The starting design is a nanobody aimed at an exonuclease domain-containing protein from Bdellovibrionota. Structures and binding effects alike are computed here: reasonable guesses from a model, not laboratory measurements.

Target sequence: MKYLSFDIEATGLAENDYLIEFGMVPFCSETGEIAHHLEKNWYVKCPSFEELKPRLDKWVIDHNKELIDKAHNEGEELNQFKILLETYLNDPEVTEYFQKTERNKIVLFGKSLNAIDLPFMNRDLGWNFMREHFHHQVLDLSSVVMSMCDMKLLPDSCQSGSGLMKHFKMGDVAHTALADAVNTADLYLKVMKSAKKS

Starting nanobody: EVQLVESGGGLVQAGGSLRLSCAASGRTAILEVMGWFRQAPGKERTFVARIELVDGNTYYADSVKGRFTISRDNAKNTVYLQMNSLKPEDTAIYYCAAALDYKYLRNAQYWGQGTQVTVSS

Modelled complex:
Amino acid sequence: MKYLSFDIEATGLAENDYLIEFGMVPFCSETGEIAHHLEKNWYVKCPSFEELKPRLDKWVIDHNKELIDKAHNEGEELNQFKILLETYLNDPEVTEYFQKTERNKIVLFGKSLNAIDLPFMNRDLGWNFMREHFHHQVLDLSSVVMSMCDMKLLPDSCQSGSGLMKHFKMGDVAHTALADAVNTADLYLKVMKSAKKS
Amino acid sequence: EVQLVESGGGLVQAGGSLRLSCAASGRTAILEVMGWFRQAPGKERTFVARIELVDGNTYYADSVKGRFTISRDNAKNTVYLQMNSLKPEDTAIYYCAAALDYKYLRNAQYWGQGTQVTVSS
Repeated sequence: MKYLSFDIEATGLAENDYLIEFGMVPFCSETGEIAHHLEKNWYVKCPSFEELKPRLDKWVIDHNKELIDKAHNEGEELNQFKILLETYLNDPEVTEYFQKTERNKIVLFGKSLNAIDLPFMNRDLGWNFMREHFHHQVLDLSSVVMSMCDMKLLPDSCQSGSGLMKHFKMGDVAHTALADAVNTADLYLKVMKSAKKS
Repeated sequence: EVQLVESGGGLVQAGGSLRLSCAASGRTAILEVMGWFRQAPGKERTFVARIELVDGNTYYADSVKGRFTISRDNAKNTVYLQMNSLKPEDTAIYYCAAALDYKYLRNAQYWGQGTQVTVSS
């Protein structure tokens, strides 16, 4: 089955926080191939780092200043980001890959989507945009791993993203939305391969 | 679900020490980071210290660096904050927090009820 893996970066997870990066890559669970030729990454405009700093998490201050500076200086205005994403989702190469129609919508894939990514997508793109392009079901790696742990096919330490990465020896990766979207898809493929050997 | 219970707060003289504990229970394996925030009367909640649960990395607010130490006992699912050289400005309610994503502890999904620390001059 074909999925659109995506990930976001944000200034924080509060209602008034800013989406600053969106990354995505299509992949196929049947072939195990990640469609890098269709990958895409955008930065979304936010206030300056100095303006944001009083409300940023310590980790974000220490590791994401360059990302915030890039989003502030070079990021798309939110409305322009929405236009760019819609253009991608309607591109013939993308619609052919997914066999997208009004009755066959793109299935989103990610990790902890309900807690992290989907609140931003619903807020910033809107309900009608999300319903037009995306299937009502998502594939969430956190839910897949939870089920695998319940079946004793993975150790309980895999229930966190960090623990899952450690279990499959993925190492530390760059803190970009696209890199994380690729790694999450690769993790899913590794989990599925592990389950088939059981 | 995750539940966090703080303990170890109290009244202490300036220059003294306290050790706070945060016991985590429930589905704790989903967590990536735990840490401490504090809220002084009439002020907003501010970051104190954090520890990443897989790699053990620690981070501190500048105001407490060198005086406070965060640590974890994996066997007990408990995080500690050792507070040394306490000052009156350390007086606050201290909250334990735990998050699913290590980047966003400030927006943690799980919070304790808080424990009062009062430092008298």

Residues are numbered sequentially along each chain. The nanobody's third loop, CDR3, does much of the work. Its Y102 and K103 lie against the target's W59, and K103 also forms a salt bridge with the target's E9. Next along, Y104 reaches G12, L13 and V60, while L105 and R106 hydrogen-bond to D57 through their backbones. N107 bonds to the backbone of L13.

CDR1 covers another patch, with A29 and I30 on the target's Q159 and E32 bonded to G161 and S162. Between them sits CDR2, where R50 pairs with D57, V54 touches S162 and K166, and Y59 rests on W59 and H63. Each round below changes one binder residue in the best design so far, the parent.

## Round 1: Y59V

Y59 sits at the end of CDR2, its aromatic ring against the target's W59 and H63. The mutation swaps it for valine, which is smaller and purely greasy.

Scoring of Y59V against the target places it above the starting design, a plain predicted gain, so it becomes the parent. V59 now rests on the target's K58 instead. Perhaps a compact side chain simply fits this edge better than a bulky ring.

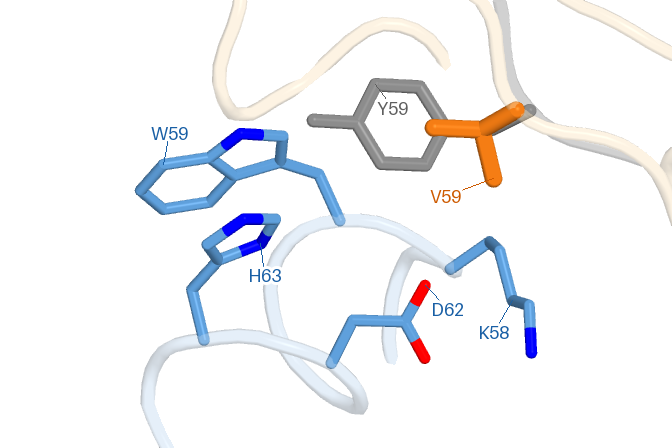
Y59V in close-up, with the old side chain gray, the new one orange, and target residues K58, W59, D62 and H63 blue. Each close-up shows one of several predicted models, with close polar atoms joined by dashes; the description keeps to bonds found in a majority of the models.

## Round 2: E32R

E32, in CDR1, hydrogen-bonds through its side chain to the backbone of the target's G161 and S162, and to the side chain of S162. The mutation replaces this acid with a longer, positively charged arginine.

Predicted affinity for the E32R variant goes down, and by a large margin; the parent stays. The model no longer finds a placement it trusts, so there are no new contacts to read. Arginine's opposite charge and greater length probably make it a poor stand-in for glutamate's bonds.

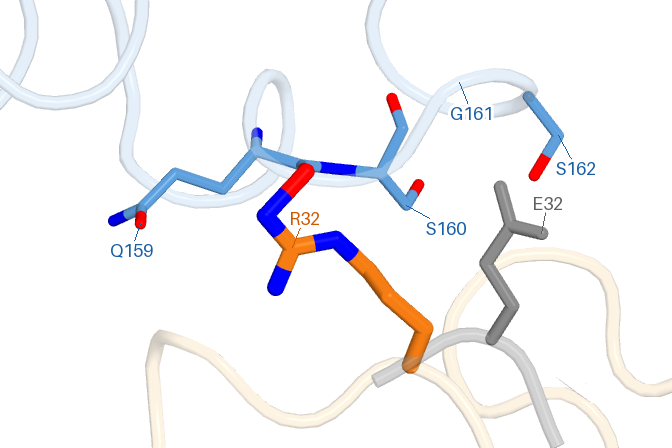
E32R in close-up, with target residues Q159, S160, G161 and S162.

## Round 3: R106E

R106, in CDR3, touches the target's R55 and D57. Its side chain bonds to the backbone of P54, R55 and L56, and its own backbone bonds to D57. The mutation puts a negative charge here.

As a result of R106E, predicted affinity decreases, and the parent is kept. The backbone bond to D57 survives, but the side chain's bonds are gone. E106 now sits near D57, another acid, and that repulsion is the likely problem.

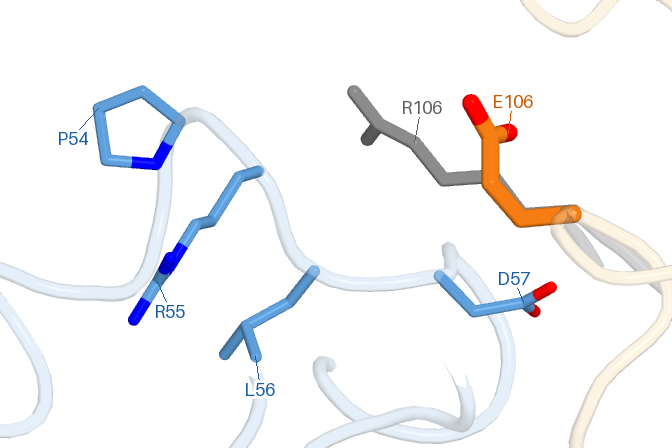
R106E in close-up, with target residues P54, R55, L56 and D57.

## Round 4: N107Y

N107, near the end of CDR3, packs against the target's L13 and bonds to its backbone. The mutation trades this small polar side chain for a large aromatic one.

In the event of N107Y, affinity for the target will probably decrease, so the parent stands. Y107 spreads over G12, L13 and A14 and gains a hydrogen bond to D17, but loses the one to L13. Elsewhere, the binder's D62 pairs with the target's K58, while R50 loses its salt bridge to D57 and R106 its bond to P54. The larger ring may cost more in its surroundings than it earns.

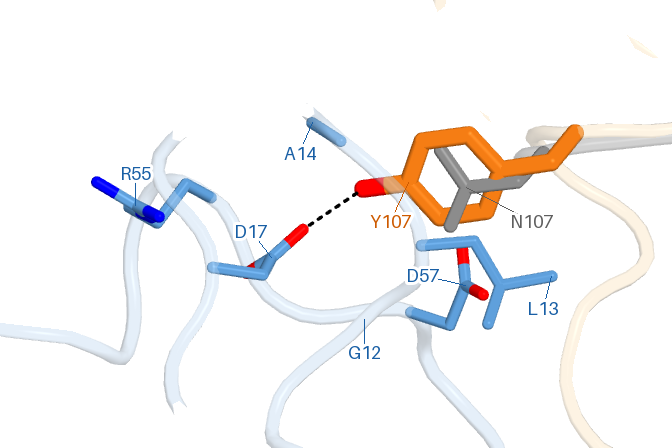
N107Y in close-up, with target residues G12, L13, A14, D17, R55 and D57.

## Round 5: Y104S

Y104, in the middle of CDR3, packs on the target's G12, L13 and V60, and its side chain bonds to the backbone of A10. The mutation leaves a small serine.

Scoring of Y104S against the target places it far below the parent, which remains in place. S104 touches only L13. The neighboring N107 also loses its contacts with L13, and V54 lets go of K166. Serine is probably too small to fill the space the tyrosine occupied.

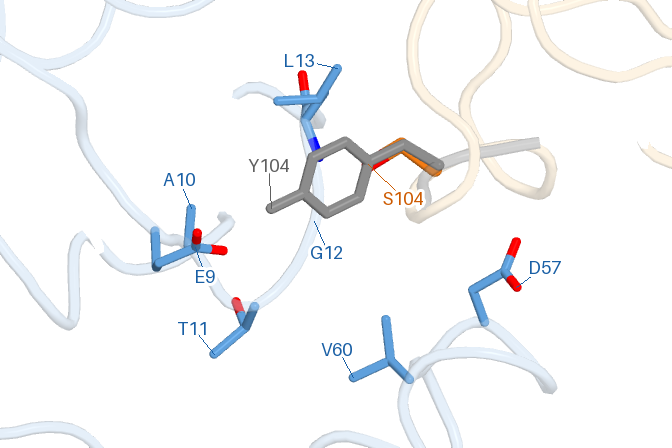
Y104S in close-up, with target residues E9, A10, T11, G12, L13, D57 and V60.

## Round 6: L105S

L105, also in CDR3, has one listed contact: a hydrogen bond from its backbone to the target's D57. The mutation makes the side chain smaller and polar.

Predicted affinity for the L105S variant goes down sharply, and the parent carries on. The binder settles in a different position, where S105 has no lasting contact. The binder's V33 and F37 now meet W59, while R50 and V59 lose their former partners. Since any residue can offer a backbone bond, leucine's greasy side chain may matter for holding the loop in place.

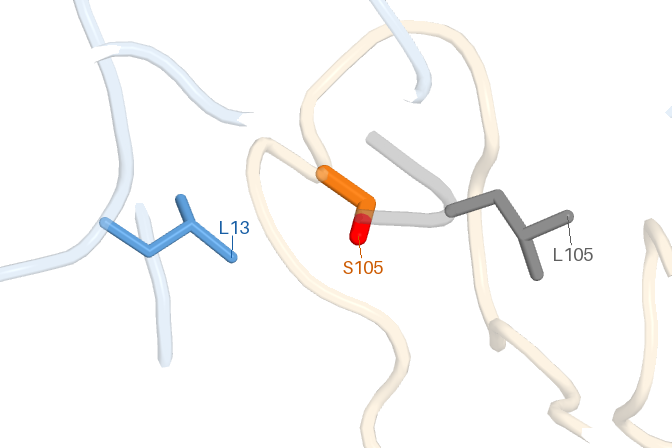
L105S in close-up, with the old binder laid onto the new pose and target residue L13 drawn.

## Round 7: L31G

L31, in CDR1, makes only slight contact with the target's S160. The mutation removes its side chain altogether.

As a result of L31G, predicted affinity decreases by a large margin, so the parent is unchanged. The model offers no dependable placement for this variant. So slight a contact doesn't explain so large a drop; glycine's extra flexibility may loosen the loop.

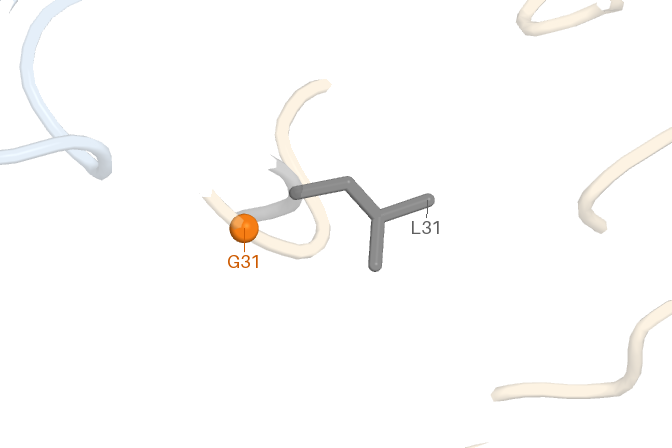
L31G in close-up, with no target residue near enough to be drawn.

## Round 8: R27E

R27, at the start of CDR1, packs on the target's M146 and hydrogen-bonds to Q159. In the starting design it also paired with D150. The mutation reverses its charge.

In the event of R27E, affinity for the target will probably decrease, and the parent holds its place. E27 keeps no stable contact with the target. With acidic D150 close by, a negative charge is likely unwelcome here.

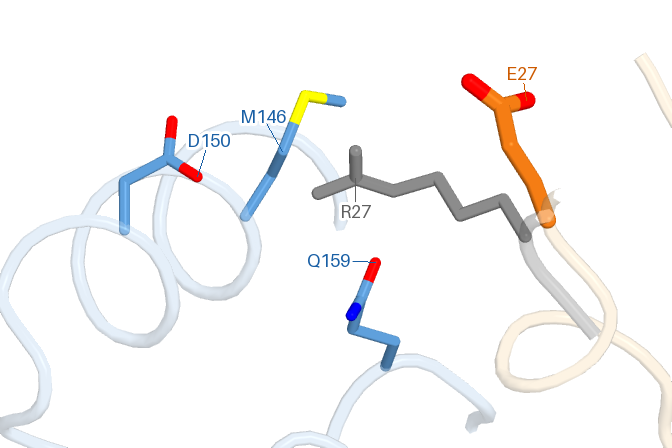
R27E in close-up, with target residues M146, D150 and Q159.

## Round 9: Y104R

Y104 is tried again, this time as arginine: long like tyrosine, but charged and without the aromatic ring. The parent's tyrosine still covers G12, L13 and V60 and bonds to the backbone of A10.

Scoring of Y104R against the target places it far below the parent, which stays. The binder shifts, and R104 forms salt bridges with the target's E9 and E21, along with contacts to L67, H175 and T176. In exchange, R50 loses D57 and Y102 loses W59. New charge pairs don't appear to make up for the tyrosine's original fit.

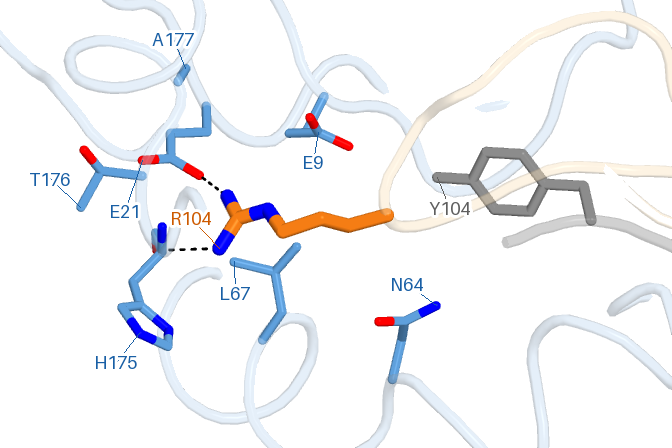
Y104R in close-up, with the old binder laid onto the new pose and target residues E9, E21, N64, L67, H175, T176 and A177.

## Round 10: L105N

L105 returns as asparagine, close to leucine in size but polar. The parent's residue still bonds to D57 through its backbone.

Predicted affinity for the L105N variant goes down by a wide margin, and the parent remains. Again the binder moves: N105 only grazes W59, the D57 bond is lost, and the binder's V33, F37 and F47 crowd onto W59. As with serine, a polar side chain seems unable to do leucine's job.

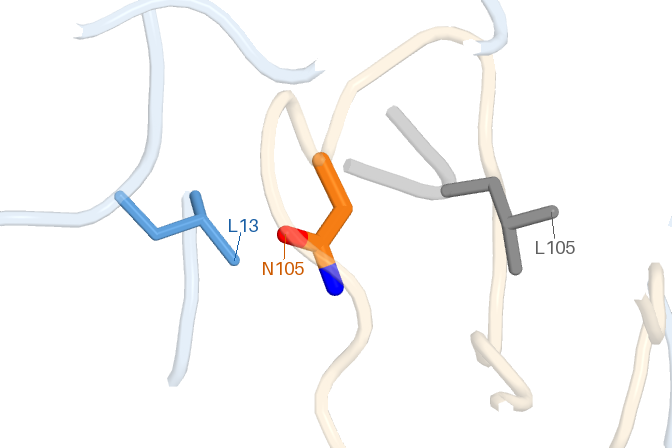
L105N in close-up, with the old binder laid onto the new pose and target residue L13 drawn.

## Round 11: R50N

R50, in CDR2, forms a salt bridge with the target's D57 and packs on W59. The mutation substitutes a shorter, uncharged asparagine.

As a result of R50N, predicted affinity increases, a plain gain, and the variant becomes the new parent. N50 has no lasting contact of its own, and D101 lets go of I116. The binder's D62 does gain a salt bridge with K58, though the same pair formed in the weaker-scoring N107Y. The contacts don't fully explain this gain.

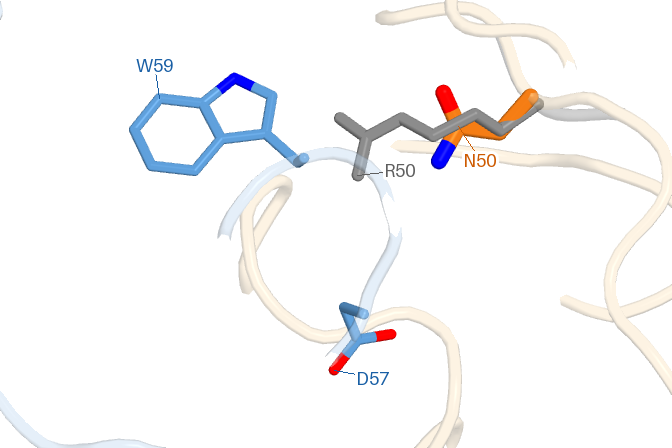
R50N in close-up, with target residues D57 and W59.

## Round 12: R106E

The round 3 mutation returns in the new parent. Here R106 packs on R55 and D57 and keeps its backbone bond to D57, but its side chain no longer bonds to the neighboring backbone.

In the event of R106E, affinity for the target will probably decrease, this time by a large margin; the parent stays. E106 keeps the backbone bond but again sits near D57 with a matching negative charge, the likely reason once more.

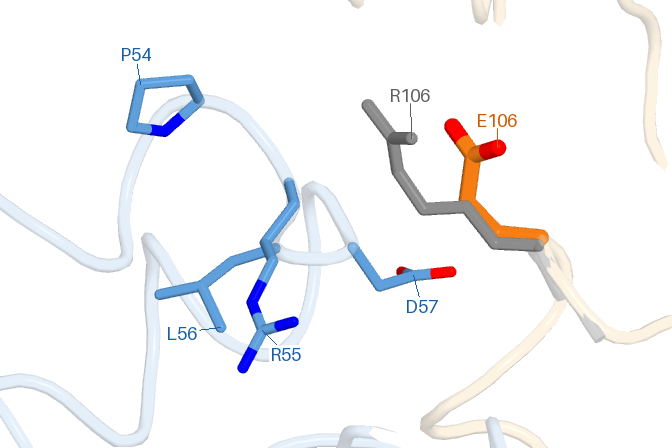
R106E in the newer parent, with target residues P54, R55, L56 and D57.

## Round 13: V54Y

V54, near the tip of CDR2, packs on the target's S162 and K166. The mutation offers a much larger aromatic side chain.

Scoring of V54Y against the target places it below the parent, which is retained. Y54 keeps both contacts and adds G163, and R27 picks up M146, but E32 no longer packs on S162. The bulky ring may be disturbing its neighbor in CDR1.

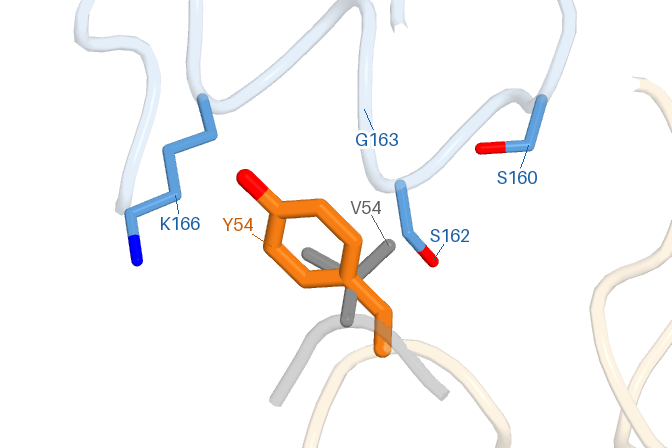
V54Y in close-up, with target residues S160, S162, G163 and K166.

## Round 14: R106P

R106 is now swapped for proline, which is rigid, uncharged and has no backbone NH. The parent's arginine packs on R55 and D57, with its backbone bonded to D57.

Predicted affinity for the R106P variant goes down steeply, so the parent is kept. No reliable placement emerges. Proline probably can't support the backbone bond, and it gives up the arginine's charge as well.

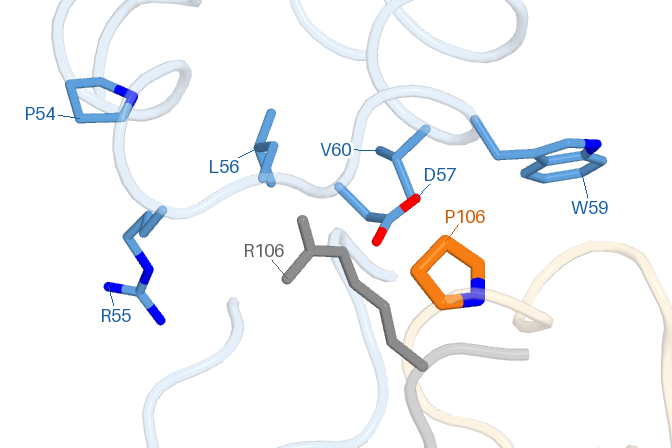
R106P in close-up, with target residues P54, R55, L56, D57, W59 and V60.

## Round 15: R106I

The same arginine becomes isoleucine, greasy and uncharged, again replacing contacts with R55 and D57.

As a result of R106I, predicted affinity decreases by a large margin, and the parent stands. I106 keeps the backbone bond and still touches D57, but not R55. Nearby, V54 loses K166 and Y104 loses V60. The backbone bond alone seems insufficient; a positive charge beside D57 likely helps.

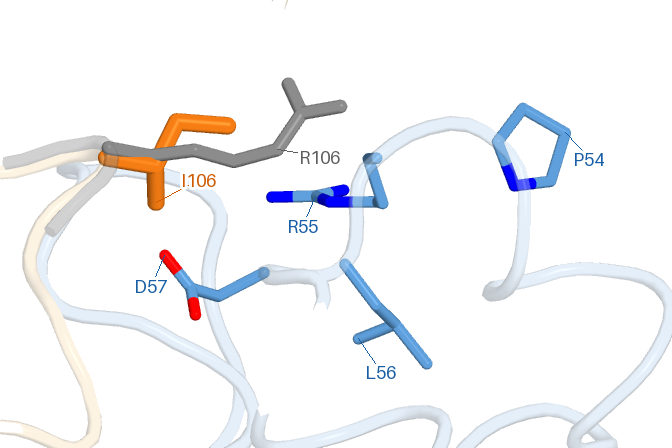
R106I in close-up, with target residues P54, R55, L56 and D57.

## Round 16: K103F

K103, in CDR3, pairs with the target's E9 and lies against W59. The mutation exchanges its charge for an aromatic ring.

In the event of K103F, affinity for the target will probably decrease strongly, leaving the parent in place. The model can't place this variant with confidence. Phenylalanine could in principle still meet W59, but it can't answer E9's negative charge.

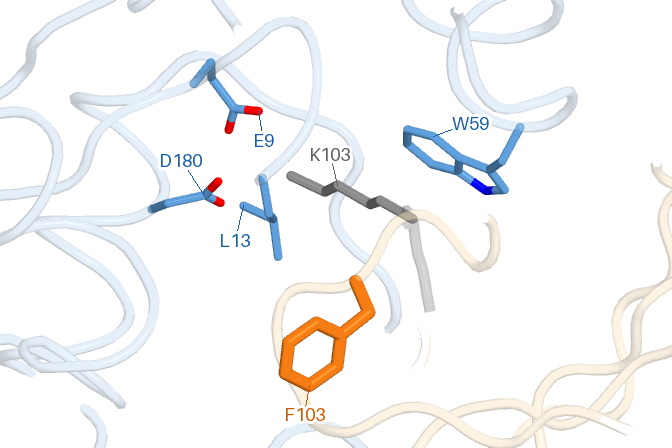
K103F in close-up, laid onto the earlier design's pose, with target residues E9, L13, W59 and D180.

## Round 17: V54P

V54 is tried as proline, small like valine but rigid. The parent's valine touches S162 and K166.

Scoring of V54P against the target places it far below the parent, which is unchanged. P54 keeps S162 but loses K166. In CDR1, A29 loses its backbone bond to S160, and E32 moves from S162 to S160. Proline's stiffness may reshape the loop.

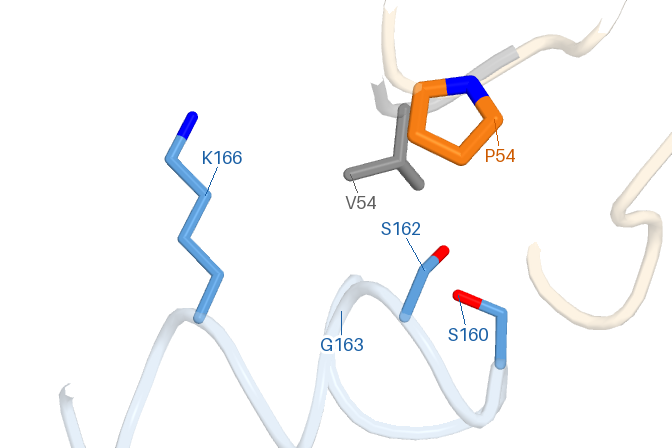
V54P in close-up, with target residues S160, S162, G163 and K166.

## The final design

The best design carries Y59V and R50N together, and is predicted to bind far better than the start. Confidence in its modelled interface is moderate.

Final nanobody: EVQLVESGGGLVQAGGSLRLSCAASGRTAILEVMGWFRQAPGKERTFVANIELVDGNTVYADSVKGRFTISRDNAKNTVYLQMNSLKPEDTAIYYCAAALDYKYLRNAQYWGQGTQVTVSS

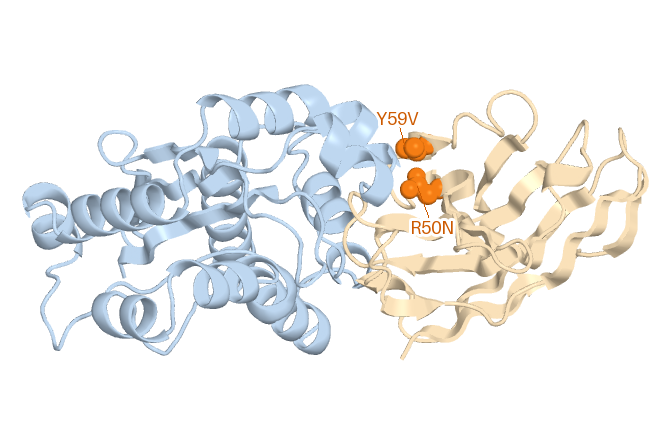
The whole final complex, with the target pale blue, the binder pale orange, and the changed side chains as orange spheres.

## What this target wants from a binder

The predictions favor keeping CDR3 largely as it is. Position 104 wants tyrosine's aromatic bulk against G12, L13 and V60; small serine and charged arginine both score far worse. Position 105 favors greasy leucine over polar serine or asparagine, even though its listed contact is only through the backbone. Position 106 wants a positive side chain beside D57, and glutamate, proline and isoleucine all lose ground. K103 suits acidic E9, and N107 suits L13 better than a large tyrosine does.

In CDR1, the predictions favor glutamate at 32 for G161 and S162, and arginine rather than glutamate at 27. Leucine at 31 should stay, though its contacts don't say why.

CDR2 favors restraint: a compact valine at both 54 and 59, and uncharged asparagine at 50, even at the cost of a salt bridge. At position 54, avoid both bulk and proline's rigidity. More broadly, avoid negative charge near D57 or D150, and don't judge a mutation by its new contacts alone: Y104R and N107Y both gain some and still score worse.